The binder covered a mixed surface on the bacterial transcriptional regulator YqjI: a helical patch with exposed aromatic side chains, bordered by lysines and arginines from the helices and neighbouring strands.

Target sequence: MKRMCCGGLTDQGYWKSLINTGLTKLLVLKVLSKGPNHGYGILKELESITSGCCVPTFGTVYPILKELTRDGYAKVREDRQLKGAQKRRVYTLTPLGFEAYRTALEAWRSTIPYIYKAVESDDLVFIEDIRARLSG

Starting minibinder, 63 residues: ESAAEIIELLKRALKELRKRAKDESDRDIIDILEEGLDDLAYDLDDGDYIYEFMQAVYDFMFA

This is the structural model for those sequences.
């Protein structure tokens, strides 16, 4: 609530959140491409993949799974423990889901070189020079 | 006190909150929280995530 409205464009958290929105769906597809999984297992995989940086919460992962299933990119089945009453939902990528993953990979891989070039530029050095001049 | 007891308490709270859900957005959030608690209960995993779910239920209740 207050956190998002006060951040603005000078808040690094704003930019990381925006990046995470686009990246999380790709990473969920990546995890499911390796085999069936459940929401909590996907969360743990994402925590490992990101090394704790920009780790998606269950509040982002579970809605993505619901969306993927609703739109036909994943299917869900109920998995039950043999000796208990406990159950969980297990998601599996459909053929359409694998196609979506390939398309997302191609889009990201084709775009990353341009992103890297754009952010690797000497602009940070230039901006630090401007900062120094304005401070002093 | 135990992870299993906490998970059951949270599930009961969500069941009551569902009776008071005012729109589809509330019901979707409750569905997500219940699925997450089911996942934790499945392995009885009381690691780092049980407190994140507790906080999420609290935030939903008082949002």

The binder's second helix supplied most of the starting interface. Its I32 lay against target F58, Y62 and P63, while its acidic residues formed salt bridges: D28 and D31 with target K66, E35 and D38 with target R89, and D39 with target R88. From the third helix, Y49 reached target Y40 and L43, and F53 and A56 met target F58.

All structures and binding effects here came from computation rather than measurement. Each design made one replacement in the best binder so far, which I call the reference.

## Design 1: E52->Q

Following E52->Q, the binder was predicted to bind about as strongly as before. E52, in the third helix, only grazed target F58, and glutamine made similarly faint contact with target T57 and F58. Removing a charge so loosely engaged apparently mattered little. The starting design remained the reference.

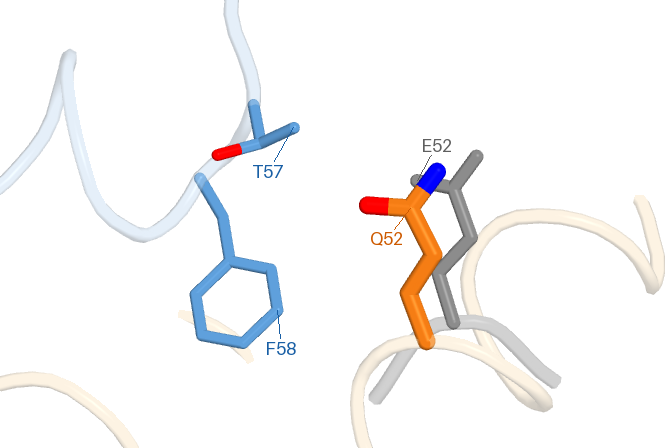
E52->Q beside target T57 and F58, with the old side chain gray, the new one orange and target residues blue. Only one of the repeated predictions is pictured each time, with dashes for its possible hydrogen bonds; the text counts only contacts that most of the models share.

## Design 2: E35->R

With E35->R in place, predicted binding fell. In the second helix, E35 had rested against target Y62 and R89, forming a salt bridge with R89 and a hydrogen bond with target Y91. The variant could not be placed reliably, so its contacts were unknown. Probably an attraction to R89 had become a repulsion. E35 stayed.

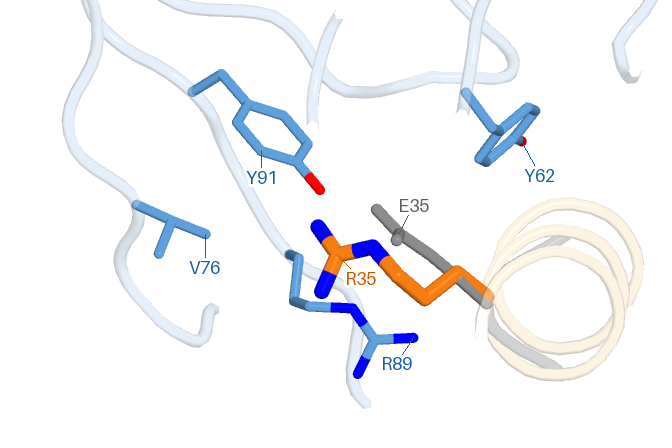
E35->R laid onto the reference pose, with target Y62, V76, R89 and Y91.

## Design 3: Y42->L

Variant Y42->L behaved in the model much like the reference. Late in the second helix, tyrosine had spread across target D79 to Q81 and Q86 to R88, hydrogen bonding to D79 and Q81. Leucine gave up those bonds and touched target L82, Q86 and R88, while binder I32 and D43 picked up target K66 and Y40, respectively. The tyrosine's broad footprint seemed dispensable, but the replacement was not kept.

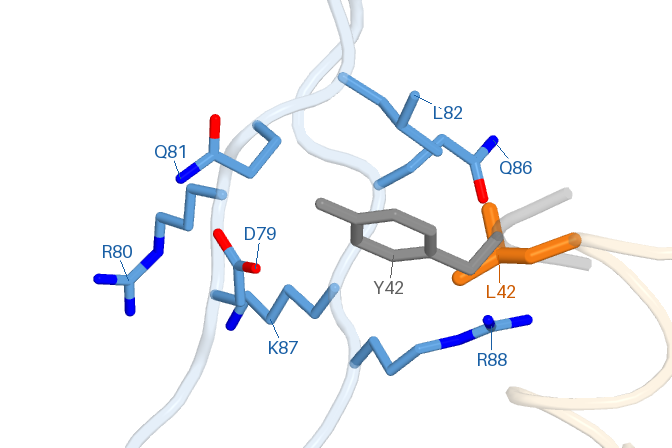
Y42->L among target D79, R80, Q81, L82, Q86, K87 and R88.

## Design 4: F53->I

Predicted binding under F53->I was greatly improved. Both side chains leaned on target F58 from the third helix, so the contact changes lay elsewhere. Binder D28, D31 and I32 now packed against target K66, while binder Y42 let go of target D79 and R80. The smaller, branched side chain may have let the helices settle better around F58, although the contacts did not fully explain so large a gain. This became the reference.

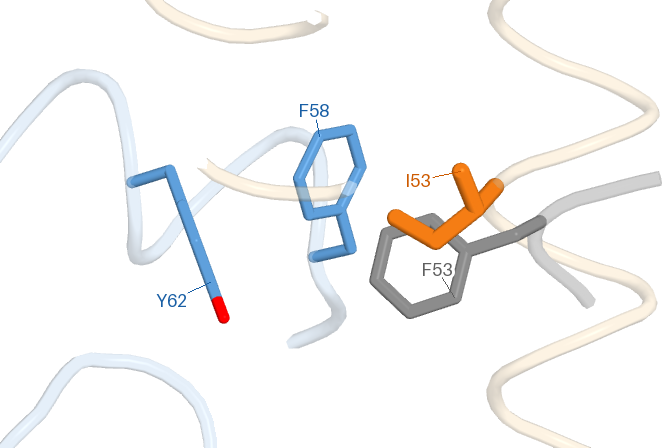
F53->I with target F58 and Y62.

## Design 5: E35->K

Within the binder, E35->K sharply decreased predicted affinity. In the new reference, the glutamate nestled among target Y62, R89 and Y91, with its salt bridge and hydrogen bond intact. The lysine variant gave no trustworthy bound structure. As with arginine, a positive charge facing target R89 was the likely problem, and the replacement was dropped.

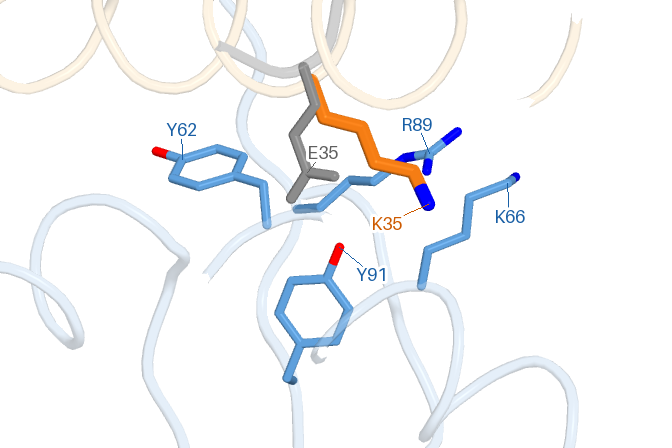
E35->K laid onto the reference pose, with target Y62, K66, R89 and Y91.

## Design 6: D39->Y

Following D39->Y, the binder was expected to bind far more weakly. From the second helix, D39 had paired with target R88, packed against target Y40 and Y62, and made hydrogen bonds to Y62 and the Y40 backbone. The variant's position on the target was uncertain. A bulky, neutral ring presumably could not stand in for a compact carboxylate in this polar network, so D39 was retained.

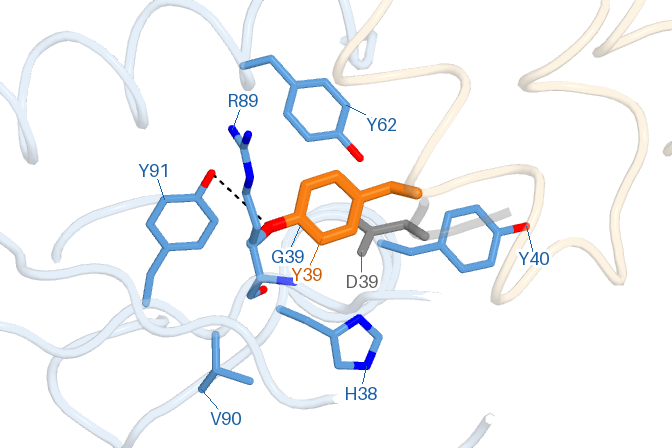
D39->Y with nearby target residues, including H38, Y40, Y62, R89 and Y91.

## Design 7: E35->P

With E35->P in place, computed binding fell. Proline still touched target Y62 and R89, but offered neither the salt bridge to R89 nor the hydrogen bond to target Y91. Packing was also lost between binder I32 and target K66, and between binder D39 and target Y62. Proline may have strained the helix too, though the missing carboxylate was the simpler explanation. The reference stood.

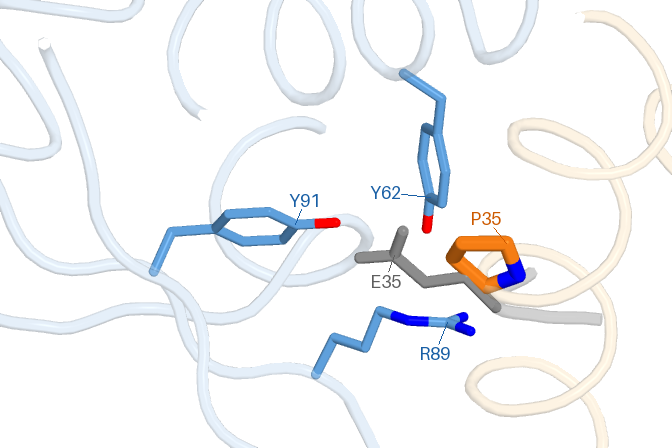
E35->P facing target Y62, R89 and Y91.

## Design 8: E35->V

Variant E35->V was modelled as a badly compromised binder. Valine kept contact with target Y62 and R89 but lost the polar bonds, and binder D39 came away from target Y40. Binder Y42 regained target D79 and R80 without making up the deficit. Positive and nonpolar replacements had all fared worse, suggesting that position 35 needed the acid itself. The contacts did not explain why valine cost more than proline. E35 again stayed.

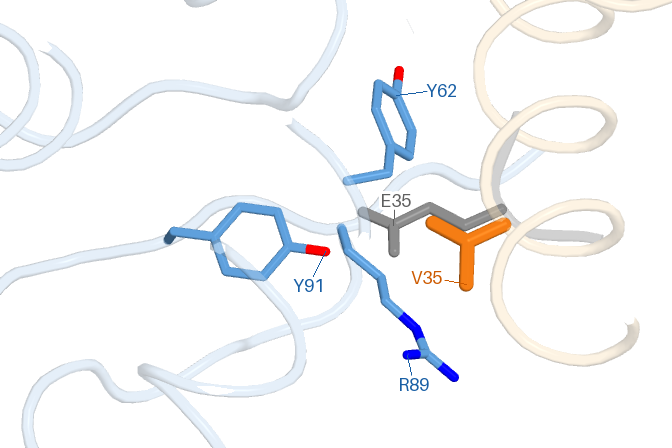
E35->V beside target Y62, R89 and Y91.

## Design 9: I32->L

Predicted binding under I32->L was severely impaired. Isoleucine, in the second helix, had touched target F58, Y62, P63 and K66. Leucine kept all of these except F58, and binder D31 stopped packing against K66. The two side chains have the same size but branch at different carbons, so shape, and with it the reach to F58, probably made the difference. I32 was kept.

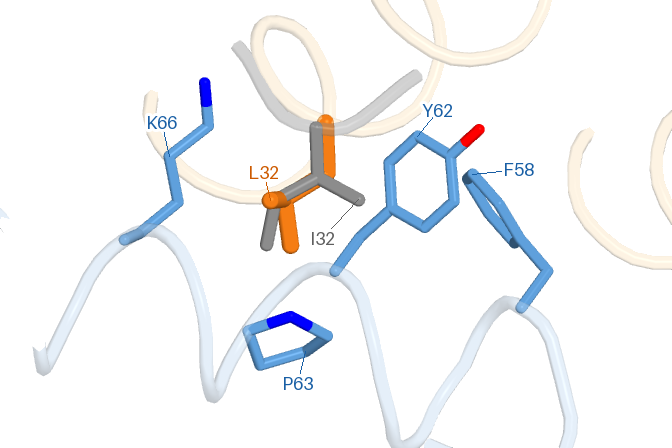
I32->L among target F58, Y62, P63 and K66.

## Design 10: E52->Q

In the binder now carrying I53, E52->Q increased predicted affinity. Here E52 already lay against target T57 and hydrogen bonded to the backbone of target F58. Glutamine preserved both interactions and added packing against F58. A neutral amide is cheaper to shield from water than a carboxylate, which may explain why a replacement that made no difference earlier helped once the position was more closely engaged. This became the reference.

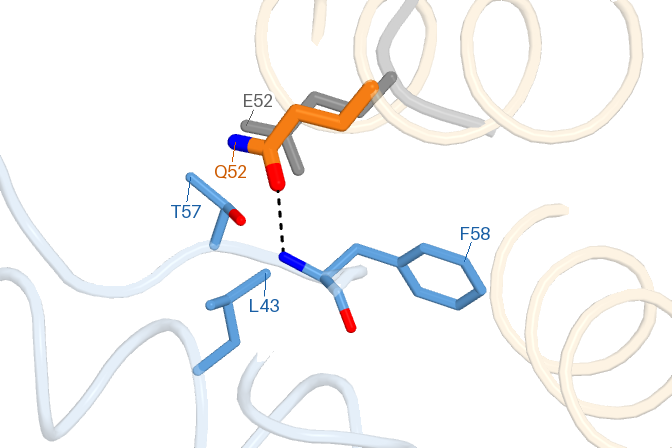
E52->Q with target L43, T57 and F58.

## Design 11: D43->H

Following D43->H, the binder was predicted to bind more strongly. In the loop between the second and third helices, aspartate had touched target Y40 and formed a salt bridge with target R88. Histidine lay against both and hydrogen bonded to R88. Binder D39 meanwhile lost its backbone-mediated hydrogen bonds with Y40 and R88 and its packing against target Y62. Fitting a polar ring against tyrosine and arginine apparently outweighed those losses, and H43 joined I53 and Q52 in the reference.

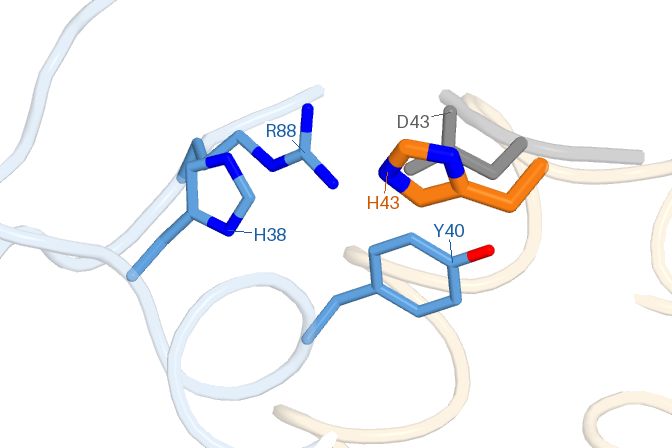
D43->H with target H38, Y40 and R88.

## Design 12: I32->N

With I32->N in place, modelled binding dropped. Isoleucine had been resting on target F58, P63 and K66, whereas the polar asparagine met only target Y62. Binder D28 lost its salt bridge to K66, and binder D31 gained one to target R89. Losing F58 was common to leucine and asparagine, making it a plausible cause, though the contacts left asparagine's milder penalty unexplained. The replacement was discarded.

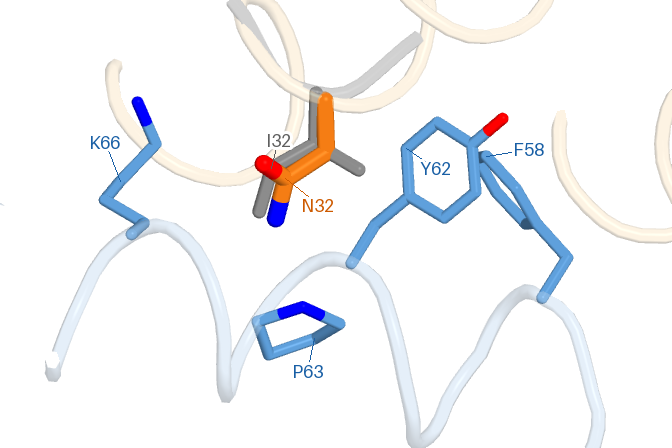
I32->N among target F58, Y62, P63 and K66.

## Design 13: G47->E

Variant G47->E was computed to be roughly equivalent to the reference. Neither residue, early in the binder's third helix, made lasting contact with the target, which likely explained the tolerance. The salt bridge from binder D28 to target K66 disappeared without an evident net cost. G47 stayed.

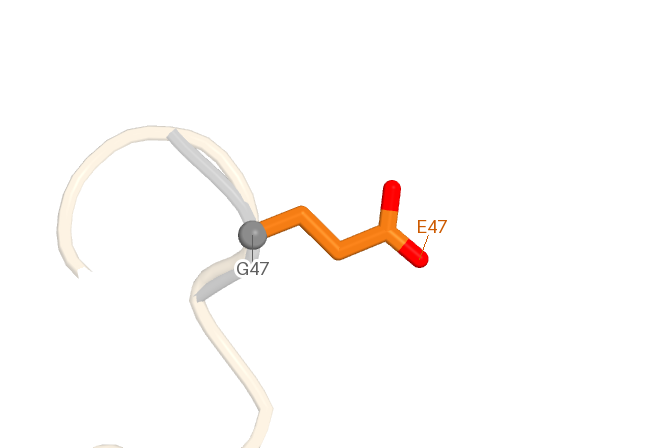
G47->E, with no target residue close enough to be drawn.

## Design 14: D38->N

Predicted binding under D38->N was preserved. By this stage D38, in the second helix, simply touched target K87 and no longer had its original salt bridge, so its charge probably contributed little. Asparagine touched target Q86 instead. New hydrogen bonds, from binder K11 to Q86 and from binder D39 to the target's Y40 backbone, brought no clear benefit. The reference was unchanged.

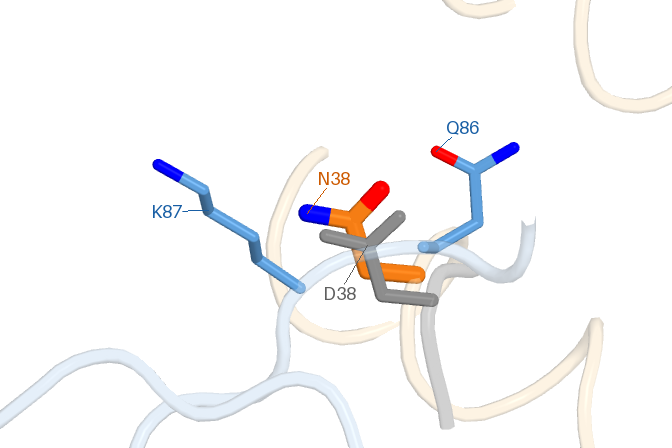
D38->N beside target Q86 and K87.

## Design 15: Q52->Y

The Q52->Y replacement greatly decreased the binder's predicted affinity. Glutamine had fitted against target T57 and F58 and hydrogen bonded to the F58 backbone, while tyrosine merely brushed T57. The ring was probably too large to take up the amide's position. Binder D48 no longer sat near the like-charged target E47, but any relief was insufficient. Q52 was retained.

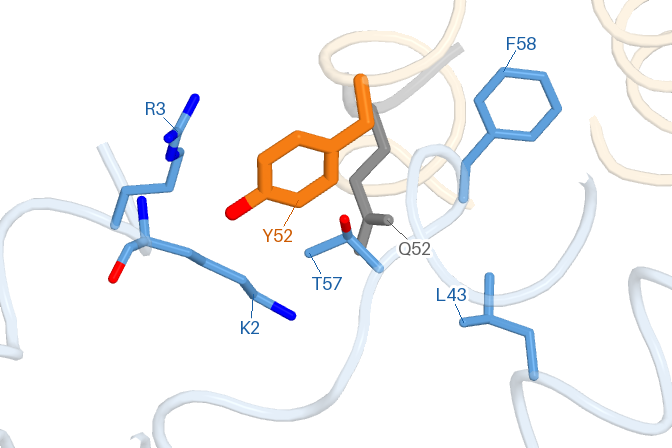
Q52->Y with target K2, R3, L43, T57 and F58.

## Design 16: A56->V

Following A56->V, the binder was expected to bind about as strongly as before. Both residues met target F58 from the third helix. Contacts appeared elsewhere, including a salt bridge from binder E24 to target R70 and packing of binder I32 against target Y62, without shifting the result. The position seemed to have room for valine but no need for it, and A56 stayed.

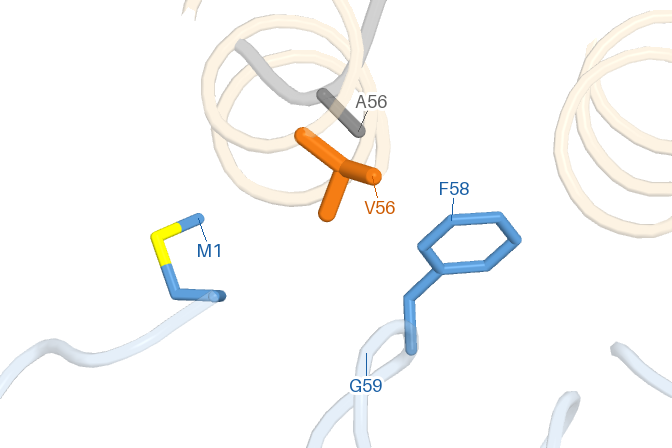
A56->V with target M1, F58 and G59.

## What the target wanted

The best binder overall was design 11, which carried F53->I, E52->Q and D43->H. It was predicted to bind far better than the start, and its interface was modelled with confidence.

Final sequence: ESAAEIIELLKRALKELRKRAKDESDRDIIDILEEGLDDLAYHLDDGDYIYQIMQAVYDFMFA

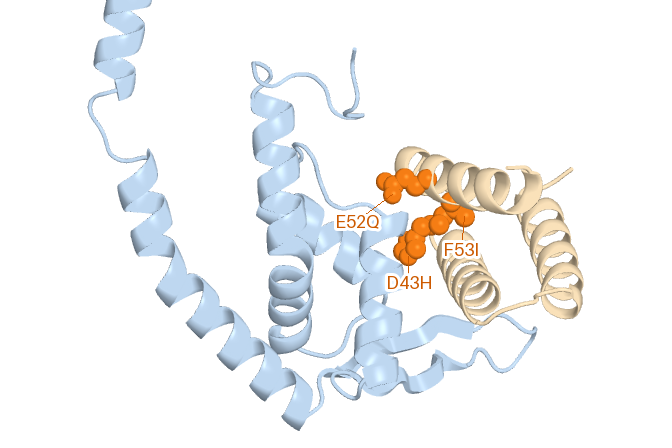
The whole final complex, with the target pale blue, the binder pale orange, and binder H43, Q52 and I53 as orange spheres.

The predictions favored a well-fitted nonpolar cluster around target F58, built from binder I32, L33, I53 and A56, with isoleucine preferred at 32 and 53. Beside it they favored two acidic anchors: binder E35 for target R89 and Y91, and binder D39 for target R88 and Y62. Glutamine at binder position 52 suited the F58 backbone once I53 was present, and histidine at 43 suited target Y40 and R88.

Binder positions 38, 42, 47 and 56 each tolerated the one replacement tried. The changes to avoid, by these predictions, were removing or reversing the charge at 35, putting a bulky tyrosine at 39 or 52, and giving up the contact between position 32 and target F58, even through a replacement as conservative as leucine.